Reading a minibinder interface on a bacterial TIR domain

A histidine at the start of a helix, with a tyrosine beside it, marks the site on this bacterial TIR domain-containing protein that a 63-residue minibinder is modelled to cover.

Target sequence: MNRVYLGGTWSGNWNANHWRKRFIPMLNINYFDPIVKDWTPECMAEEIHQRKSCDFCLCVLTPMMTGHYATAEVTDDSNKRPGKTILVVLREDEGKSFTDSQWKSFNALRKLIELNGAAVFESLEDVAEFLNQACGGCYES

Starting binder: RPEPDIEGMNREEKIEFIIRIVLNLVDNPEDFAVVLRVLGHSMGVPESAWPATLAEIERRHAQ

Here is the predicted structure of the unmutated complex.
Amino acid sequence: MNRVYLGGTWSGNWNANHWRKRFIPMLNINYFDPIVKDWTPECMAEEIHQRKSCDFCLCVLTPMMTGHYATAEVTDDSNKRPGKTILVVLREDEGKSFTDSQWKSFNALRKLIELNGAAVFESLEDVAEFLNQACGGCYES
Amino acid sequence: RPEPDIEGMNREEKIEFIIRIVLNLVDNPEDFAVVLRVLGHSMGVPESAWPATLAEIERRHAQ
Repeated sequence: MNRVYLGGTWSGNWNANHWRKRFIPMLNINYFDPIVKDWTPECMAEEIHQRKSCDFCLCVLTPMMTGHYATAEVTDDSNKRPGKTILVVLREDEGKSFTDSQWKSFNALRKLIELNGAAVFESLEDVAEFLNQACGGCYES
Repeated sequence: RPEPDIEGMNREEKIEFIIRIVLNLVDNPEDFAVVLRVLGHSMGVPESAWPATLAEIERRHAQ
């Protein structure tokens, strides 16, 4: 069974990563959630391992903007593992919105990620549909 | 990986944080400017500071 790494925006409280709460029930595949209550060097090593070993590495960026590491990570992933790398930028989430200026910068990022050969989606629903179909349809016949 | 309190940082601290993120996590120098732009807008670093920040990223990268 395929596994997706759930990278991206963290809302500063491990109980409050709301996009993951909405997204996880949409999935028919396994996932790795890197959000931990107590960060340790062992947690960091596991994150690095999972980002490389998961079949897909998802990065979701939202106006909560605790995804600064994730922005750099998805860029690096798109160069090294474009076939596994997925970006979603939500312009509006949790009652906040990116300004037009911020959105232009995220569009530049989306274009860079696509140029590197990775996938960009516009919604969590579209990503879940893709991931669920890839699991069901990826068997070699 | 938990992030520091961005709202508690002054401009110099925000710039240093951006520099360290880019240098530690982005291997391809062609990508530095786009990542800097996203982080600069996100953290409220004025665009006037971005050229000097990029130059410092490139200087440290060459070491």

That histidine is the target's H68, and its neighbor is Y69. The binder meets the site with its N-terminal loop, its first two helices and the loop connecting them. All structures and binding effects here are computed estimates that experiments would have to confirm. Each round makes mutations in the parent, the best binder so far, and is judged against it.

1. Problem: What follows from I19R in helix 1 and S42N in helix 2? Solution: Predicted binding is much weaker. Position 19 has no stable target contact before or after. Position 42 trades a hydrogen bond to target H68 for packing on F106, while contacts with target W10, K80 and L109 disappear elsewhere. These scattered losses may matter, but neither mutation can be singled out. The starting design remains the parent.

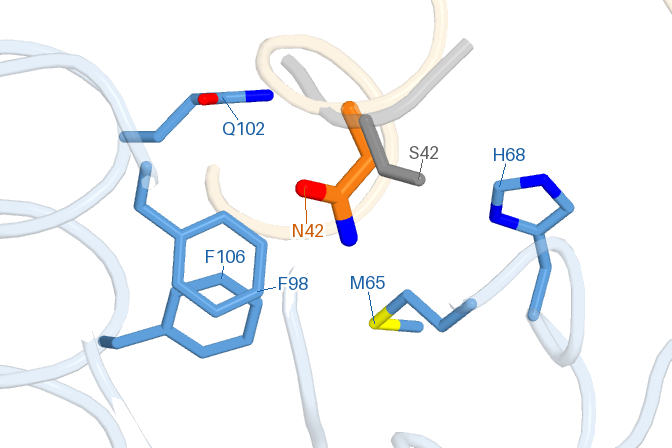
S42N beside target H68, Q102 and F106, with the old side chain gray, the new one orange and target residues blue. Throughout, dashed lines are the polar contacts of just the one model drawn; some don't hold up in repeat predictions, and the text doesn't count them.

2. Problem: How does the binder fare with the loop mutations E3R and D27E? Solution: Predicted binding is greatly reduced. In the parent, E3 hydrogen-bonds to target H68 and the backbone of H68 and Y69, while D27 forms a salt bridge with target K80. Reversing one charge and moving the other outward could upset these pairings, but the variant cannot be placed reliably.

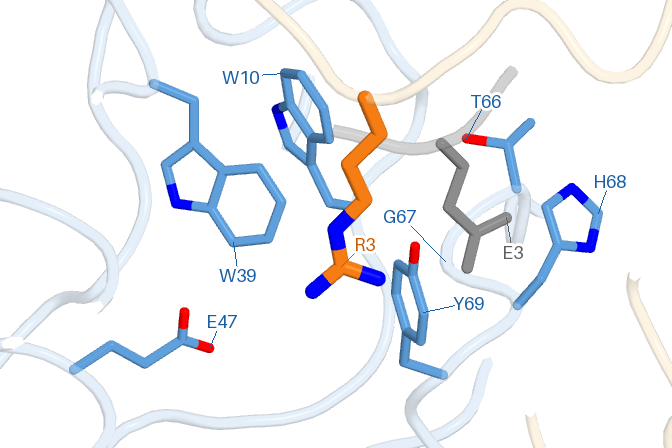
E3R near target T66, G67, H68 and Y69.

3. Problem: What do V35Y and R37H do in helix 2? Solution: They leave predicted binding far weaker. V35 rests against target A72 and T75, and R37 hydrogen-bonds to target S105. Tyrosine may be too large for the valine's space, although the new contacts are uncertain.

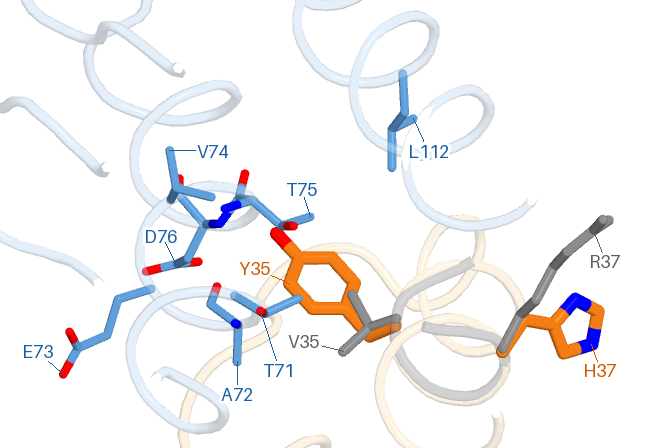
The V35Y, R37H variant overlaid on the parent's pose, near target T71, A72 and T75.

4. Problem: Suppose helix 1 takes I21F and helix 2 takes D31E. What happens? Solution: Predicted binding is sharply reduced. I21 lies against target H68 and Y69; D31 touches target T75 and L112 and hydrogen-bonds to N79. Both replacements keep the general chemistry but add size, so crowding is plausible, with no dependable structure to check it against.

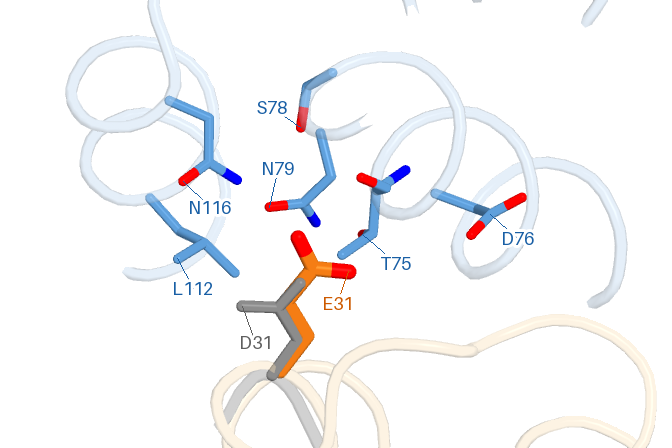
D31E overlaid on the parent's pose, near target T75, N79 and L112.

5. Problem: What comes of R1V at the N-terminus with L39F in helix 2? Solution: Much weaker predicted binding results. R1 lies on target Y69 and makes a backbone hydrogen bond to E47, while L39 meets target H68 and T71. Valine lacks arginine's reach and charge, and phenylalanine may fit poorly where leucine sits. How the variant docks is unresolved.

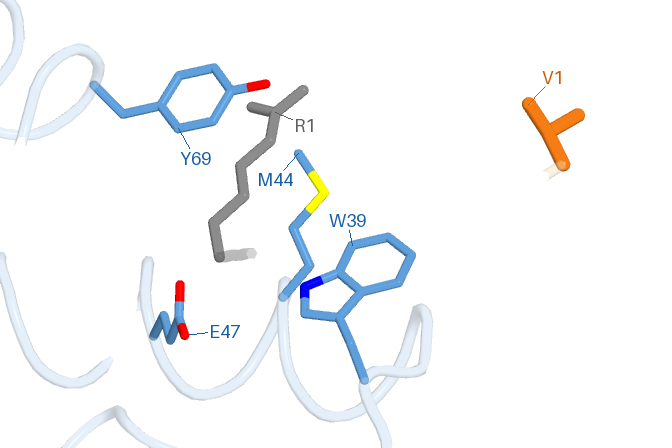
R1V overlaid on the parent's pose, near target W39, E47 and Y69.

6. Problem: How does the N-terminal loop respond to E3Q and I6H? Solution: Predicted binding is greatly reduced, and no trustworthy arrangement emerges. Glutamine removes a charge that may strengthen E3's hydrogen bonds to the target backbone at H68 and Y69. Histidine puts a polar ring where I6 gives target H68 a nonpolar surface. Either could be costly.

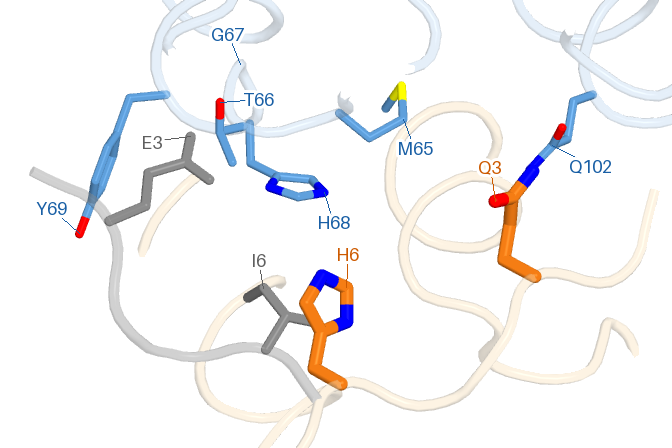
E3Q and I6H overlaid on the parent's pose, near target T66, H68 and Y69.

7. Problem: What about R1A at the N-terminus with I21M in helix 1? Solution: Predicted binding is far weaker. Alanine removes most of the side chain that lies along target Y69, and flexible methionine replaces branched isoleucine against target H68 and Y69. Looser packing around these rings is a possible cause, though the variant's position is uncertain.

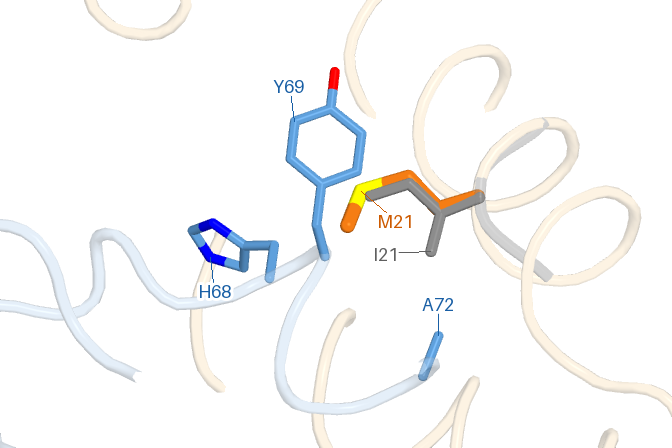
I21M overlaid on the parent's pose, near target H68, Y69 and A72.

8. Problem: What is the effect of N-terminal R1L with V35S in helix 2? Solution: The pair greatly reduces predicted binding. Leucine removes the positive side chain beside target Y69, and small, polar serine probably covers target A72 and T75 less well than valine. Without a reliable complex, this reasoning rests on the parent's contacts.

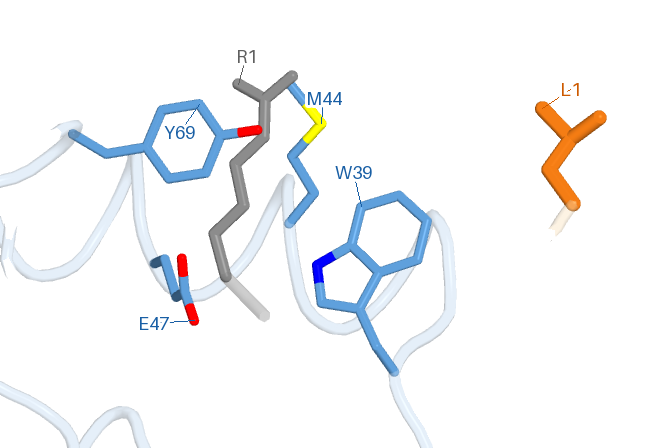
R1L overlaid on the parent's pose, near target W39, E47 and Y69.

9. Problem: Where do D27I in the connecting loop and V34I in helix 2 lead? Solution: To much weaker predicted binding. I34 keeps valine's contacts with target A108, L109 and L112. I27, however, only grazes target D76 and K80, losing the backbone hydrogen bond and the salt bridge, and binder N28 no longer bonds to target N79. Loss of this polar network is the likelier cause.

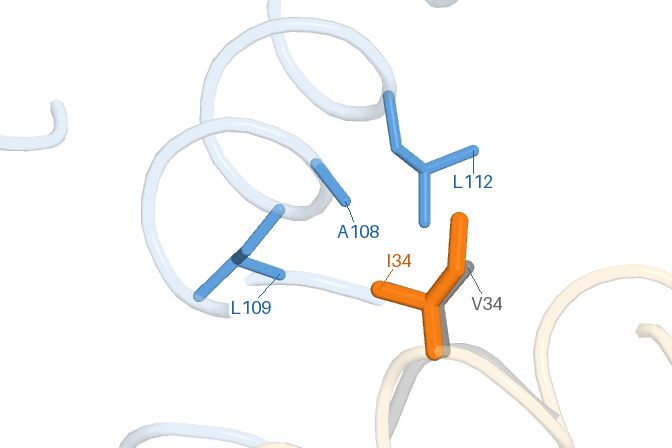
V34I beside target A108, L109 and L112.

10. Problem: What happens with P4S in the N-terminal loop and V34A in helix 2? Solution: Predicted binding is sharply reduced. P4 only brushes target Y69, but its ring may stiffen the loop. Alanine would offer less surface than V34 to the target's nonpolar A108, L109 and L112. Both ideas are tentative, since the variant has no convincing placement.

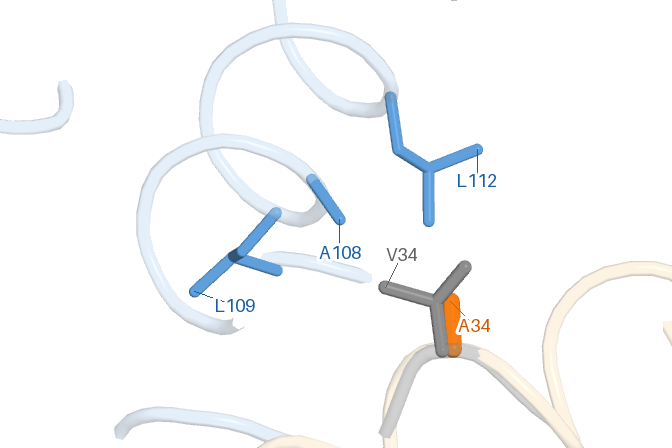
V34A overlaid on the parent's pose, near target A108, L109 and L112.

11. Problem: How do L39F and M43V act together in helix 2? Solution: Predicted binding becomes far weaker. Both positions still touch target H68, but F39 meets target A72 instead of T71. Binder I21, F17 and P2 lose target H68, Y69 and W10, respectively. The reshaped helix surface may be displacing its neighbors.

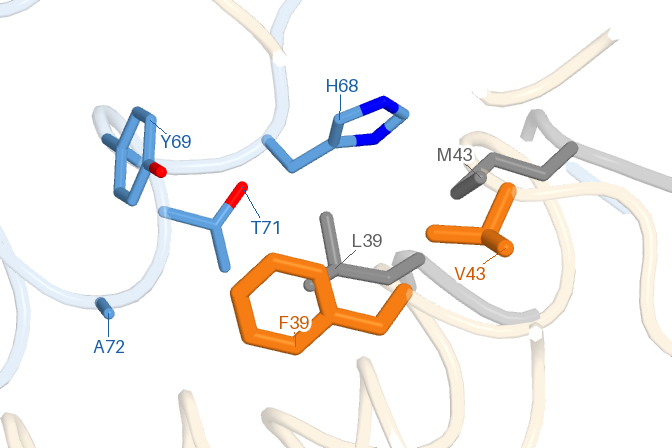
L39F and M43V beside target H68, Y69, T71 and A72.

12. Problem: What do N-terminal R1W and helix 2's R37N bring? Solution: A large reduction in predicted binding. The parent's R1 contacts target E47 and Y69, and its R37 reaches target S105. A rigid ring and a short amide replace long, charged side chains, but the modelled complex is too uncertain to show which matters.

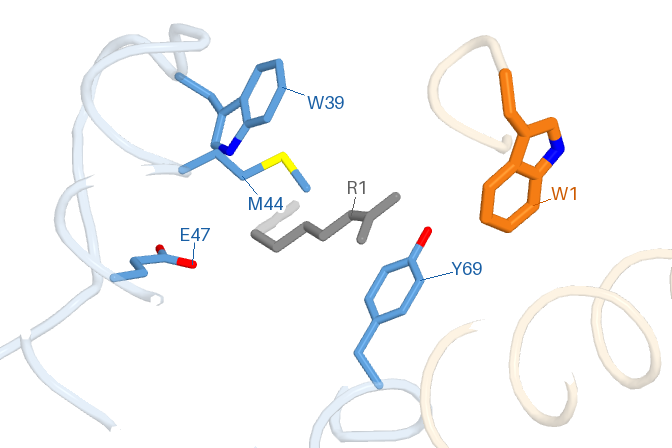
R1W overlaid on the parent's pose, near target W39, E47 and Y69.

13. Problem: What if the N-terminal loop carries P2A and I6V? Solution: Predicted binding is much weaker. V6 still rests on target H68, as I6 does. P2 nestles against target W10 and W39, whereas A2 only skims W10 and Y69. Proline packs well on aromatic rings and restrains the backbone, so its loss is the more probable explanation.

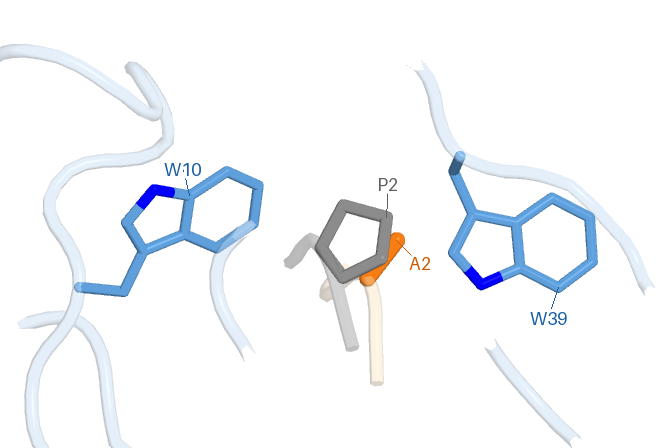
P2A beside target W10 and W39.

14. Problem: What follows from S42N in helix 2 with A49D in helix 3? Solution: Predicted binding is improved. Position 42 gives up its hydrogen bond to target H68, bonds to Q102 and packs against T66 and F106, while binder P2 loses target W10. Neither A49 nor D49 steadily touches the target. The amide's bond to Q102, absent in round 1, may help, but S42N has a different partner here and cannot take sole credit. Both mutations enter the parent.

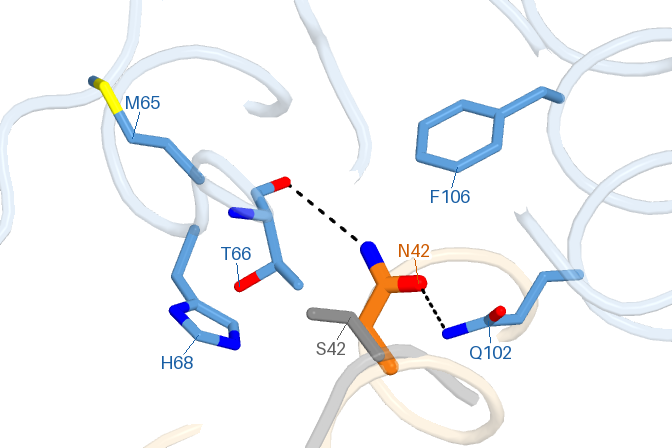
S42N beside target T66, H68, Q102 and F106.

15. Problem: How does this parent fare with N10S, in the loop before helix 1, and R37M in helix 2? Solution: Predicted binding is stronger. Binder position 10 makes no lasting target contact in either form. M37 keeps arginine's packing on target S105 without its hydrogen bond, and binder F17 loses target H68. The contacts do not explain the gain. Both mutations are carried forward.

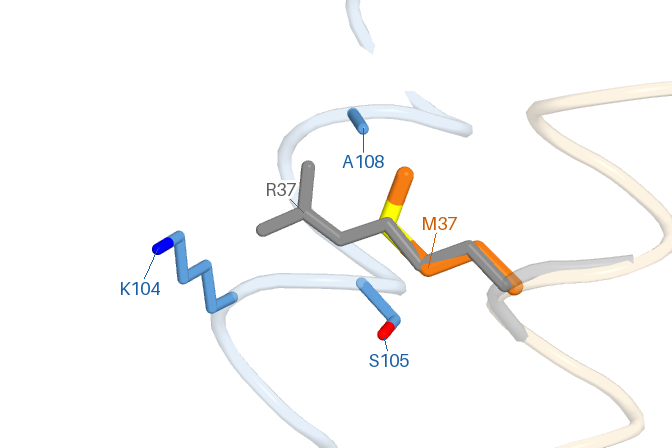
R37M beside target K104, S105 and A108.

16. Problem: What comes of I6V in the N-terminal loop with D31N in helix 2? Solution: Predicted binding is essentially unchanged, and the parent stays. N31 preserves aspartate's packing on target T75 and L112 and its hydrogen bond to N79, suggesting that the charge is dispensable. V6 only grazes target H68, and binder E3 and I21 lose target T66 and H68, respectively, with no evident net cost.

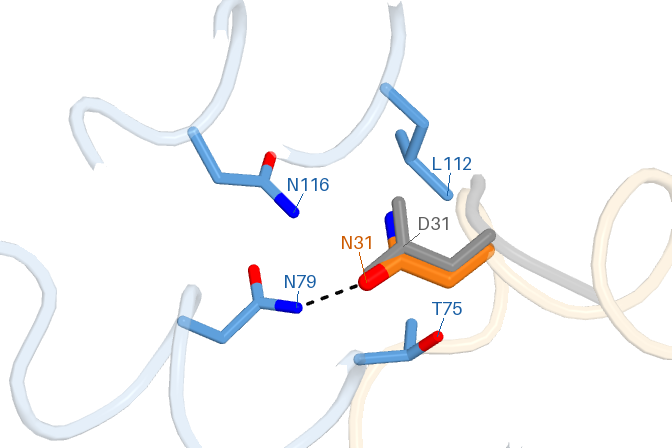
D31N beside target T75, N79 and L112.

17. Problem: What do F17V in helix 1 and the reversion M37R in helix 2 produce? Solution: Predicted binding is reduced, so neither is kept. R37 regains its hydrogen bond to target S105, but V17 loses phenylalanine's contact with target Y69. Binder I6 also leaves target H68, while binder P4 settles against H68 and Y69. Removing the aromatic ring may disturb the packing there.

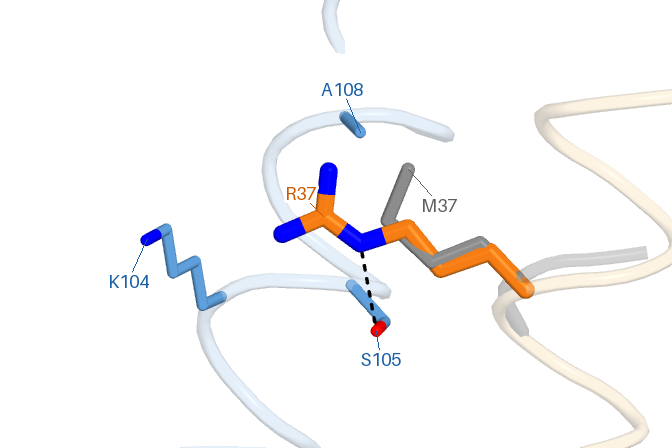
M37R beside target K104, S105 and A108.

18. Problem: And what if M37R is paired with I19R in helix 1? Solution: Predicted binding is about the same, and the parent is retained. R19, like I19, has no stable target contact, R37 bonds to target S105, and binder F17 regains target H68. Methionine and arginine thus seem similarly acceptable at position 37, which points toward F17V as the cost in round 17.

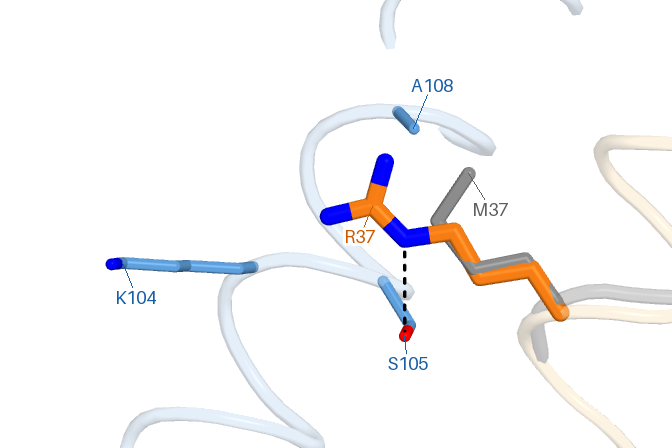
M37R with target K104, S105 and A108 nearby.

The best design is the one from round 15, carrying N10S, R37M, S42N and A49D. Its predicted binding is much stronger than the starting binder's, and its interface is modelled with confidence.

Final binder: RPEPDIEGMSREEKIEFIIRIVLNLVDNPEDFAVVLMVLGHNMGVPESDWPATLAEIERRHAQ

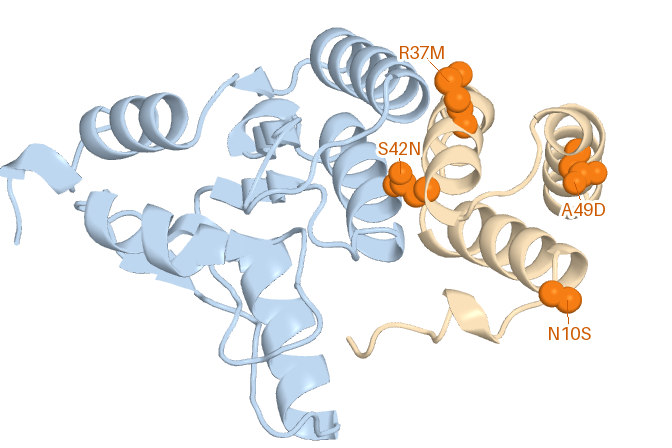
The whole final complex, with the target pale blue, the binder pale orange and side chains that differ from the start as orange spheres.

What, then, does this target want? Because mutations come in pairs, preferences at single positions are inferences. The predictions favor a largely nonpolar cradle for target H68 and Y69, built from binder I6, F17, I21, L25, L39 and M43, with an aromatic ring at 17 and leucine rather than phenylalanine at 39. Along helix 2, they favor compact valines at 34 and 35, which join V38 in covering the target around A72, T75 and L109. Variants with larger or smaller residues at 34 or 35 all have much weaker predicted binding.

Around that core, the predictions favor an aspartate at binder position 27 for target K80, an aspartate or asparagine at 31 for target N79, and an asparagine at 42 when it reaches target Q102. A long side chain at 37, methionine or arginine, suits target S105. At the N-terminus, they favor keeping R1, which in the final model lies on target W39 and Y69 and forms a salt bridge with E73, along with P2 against target W39 and E3 against T66. They disfavor replacing those first residues, making position 27 nonpolar, or adding bulky rings where aliphatic side chains already fit.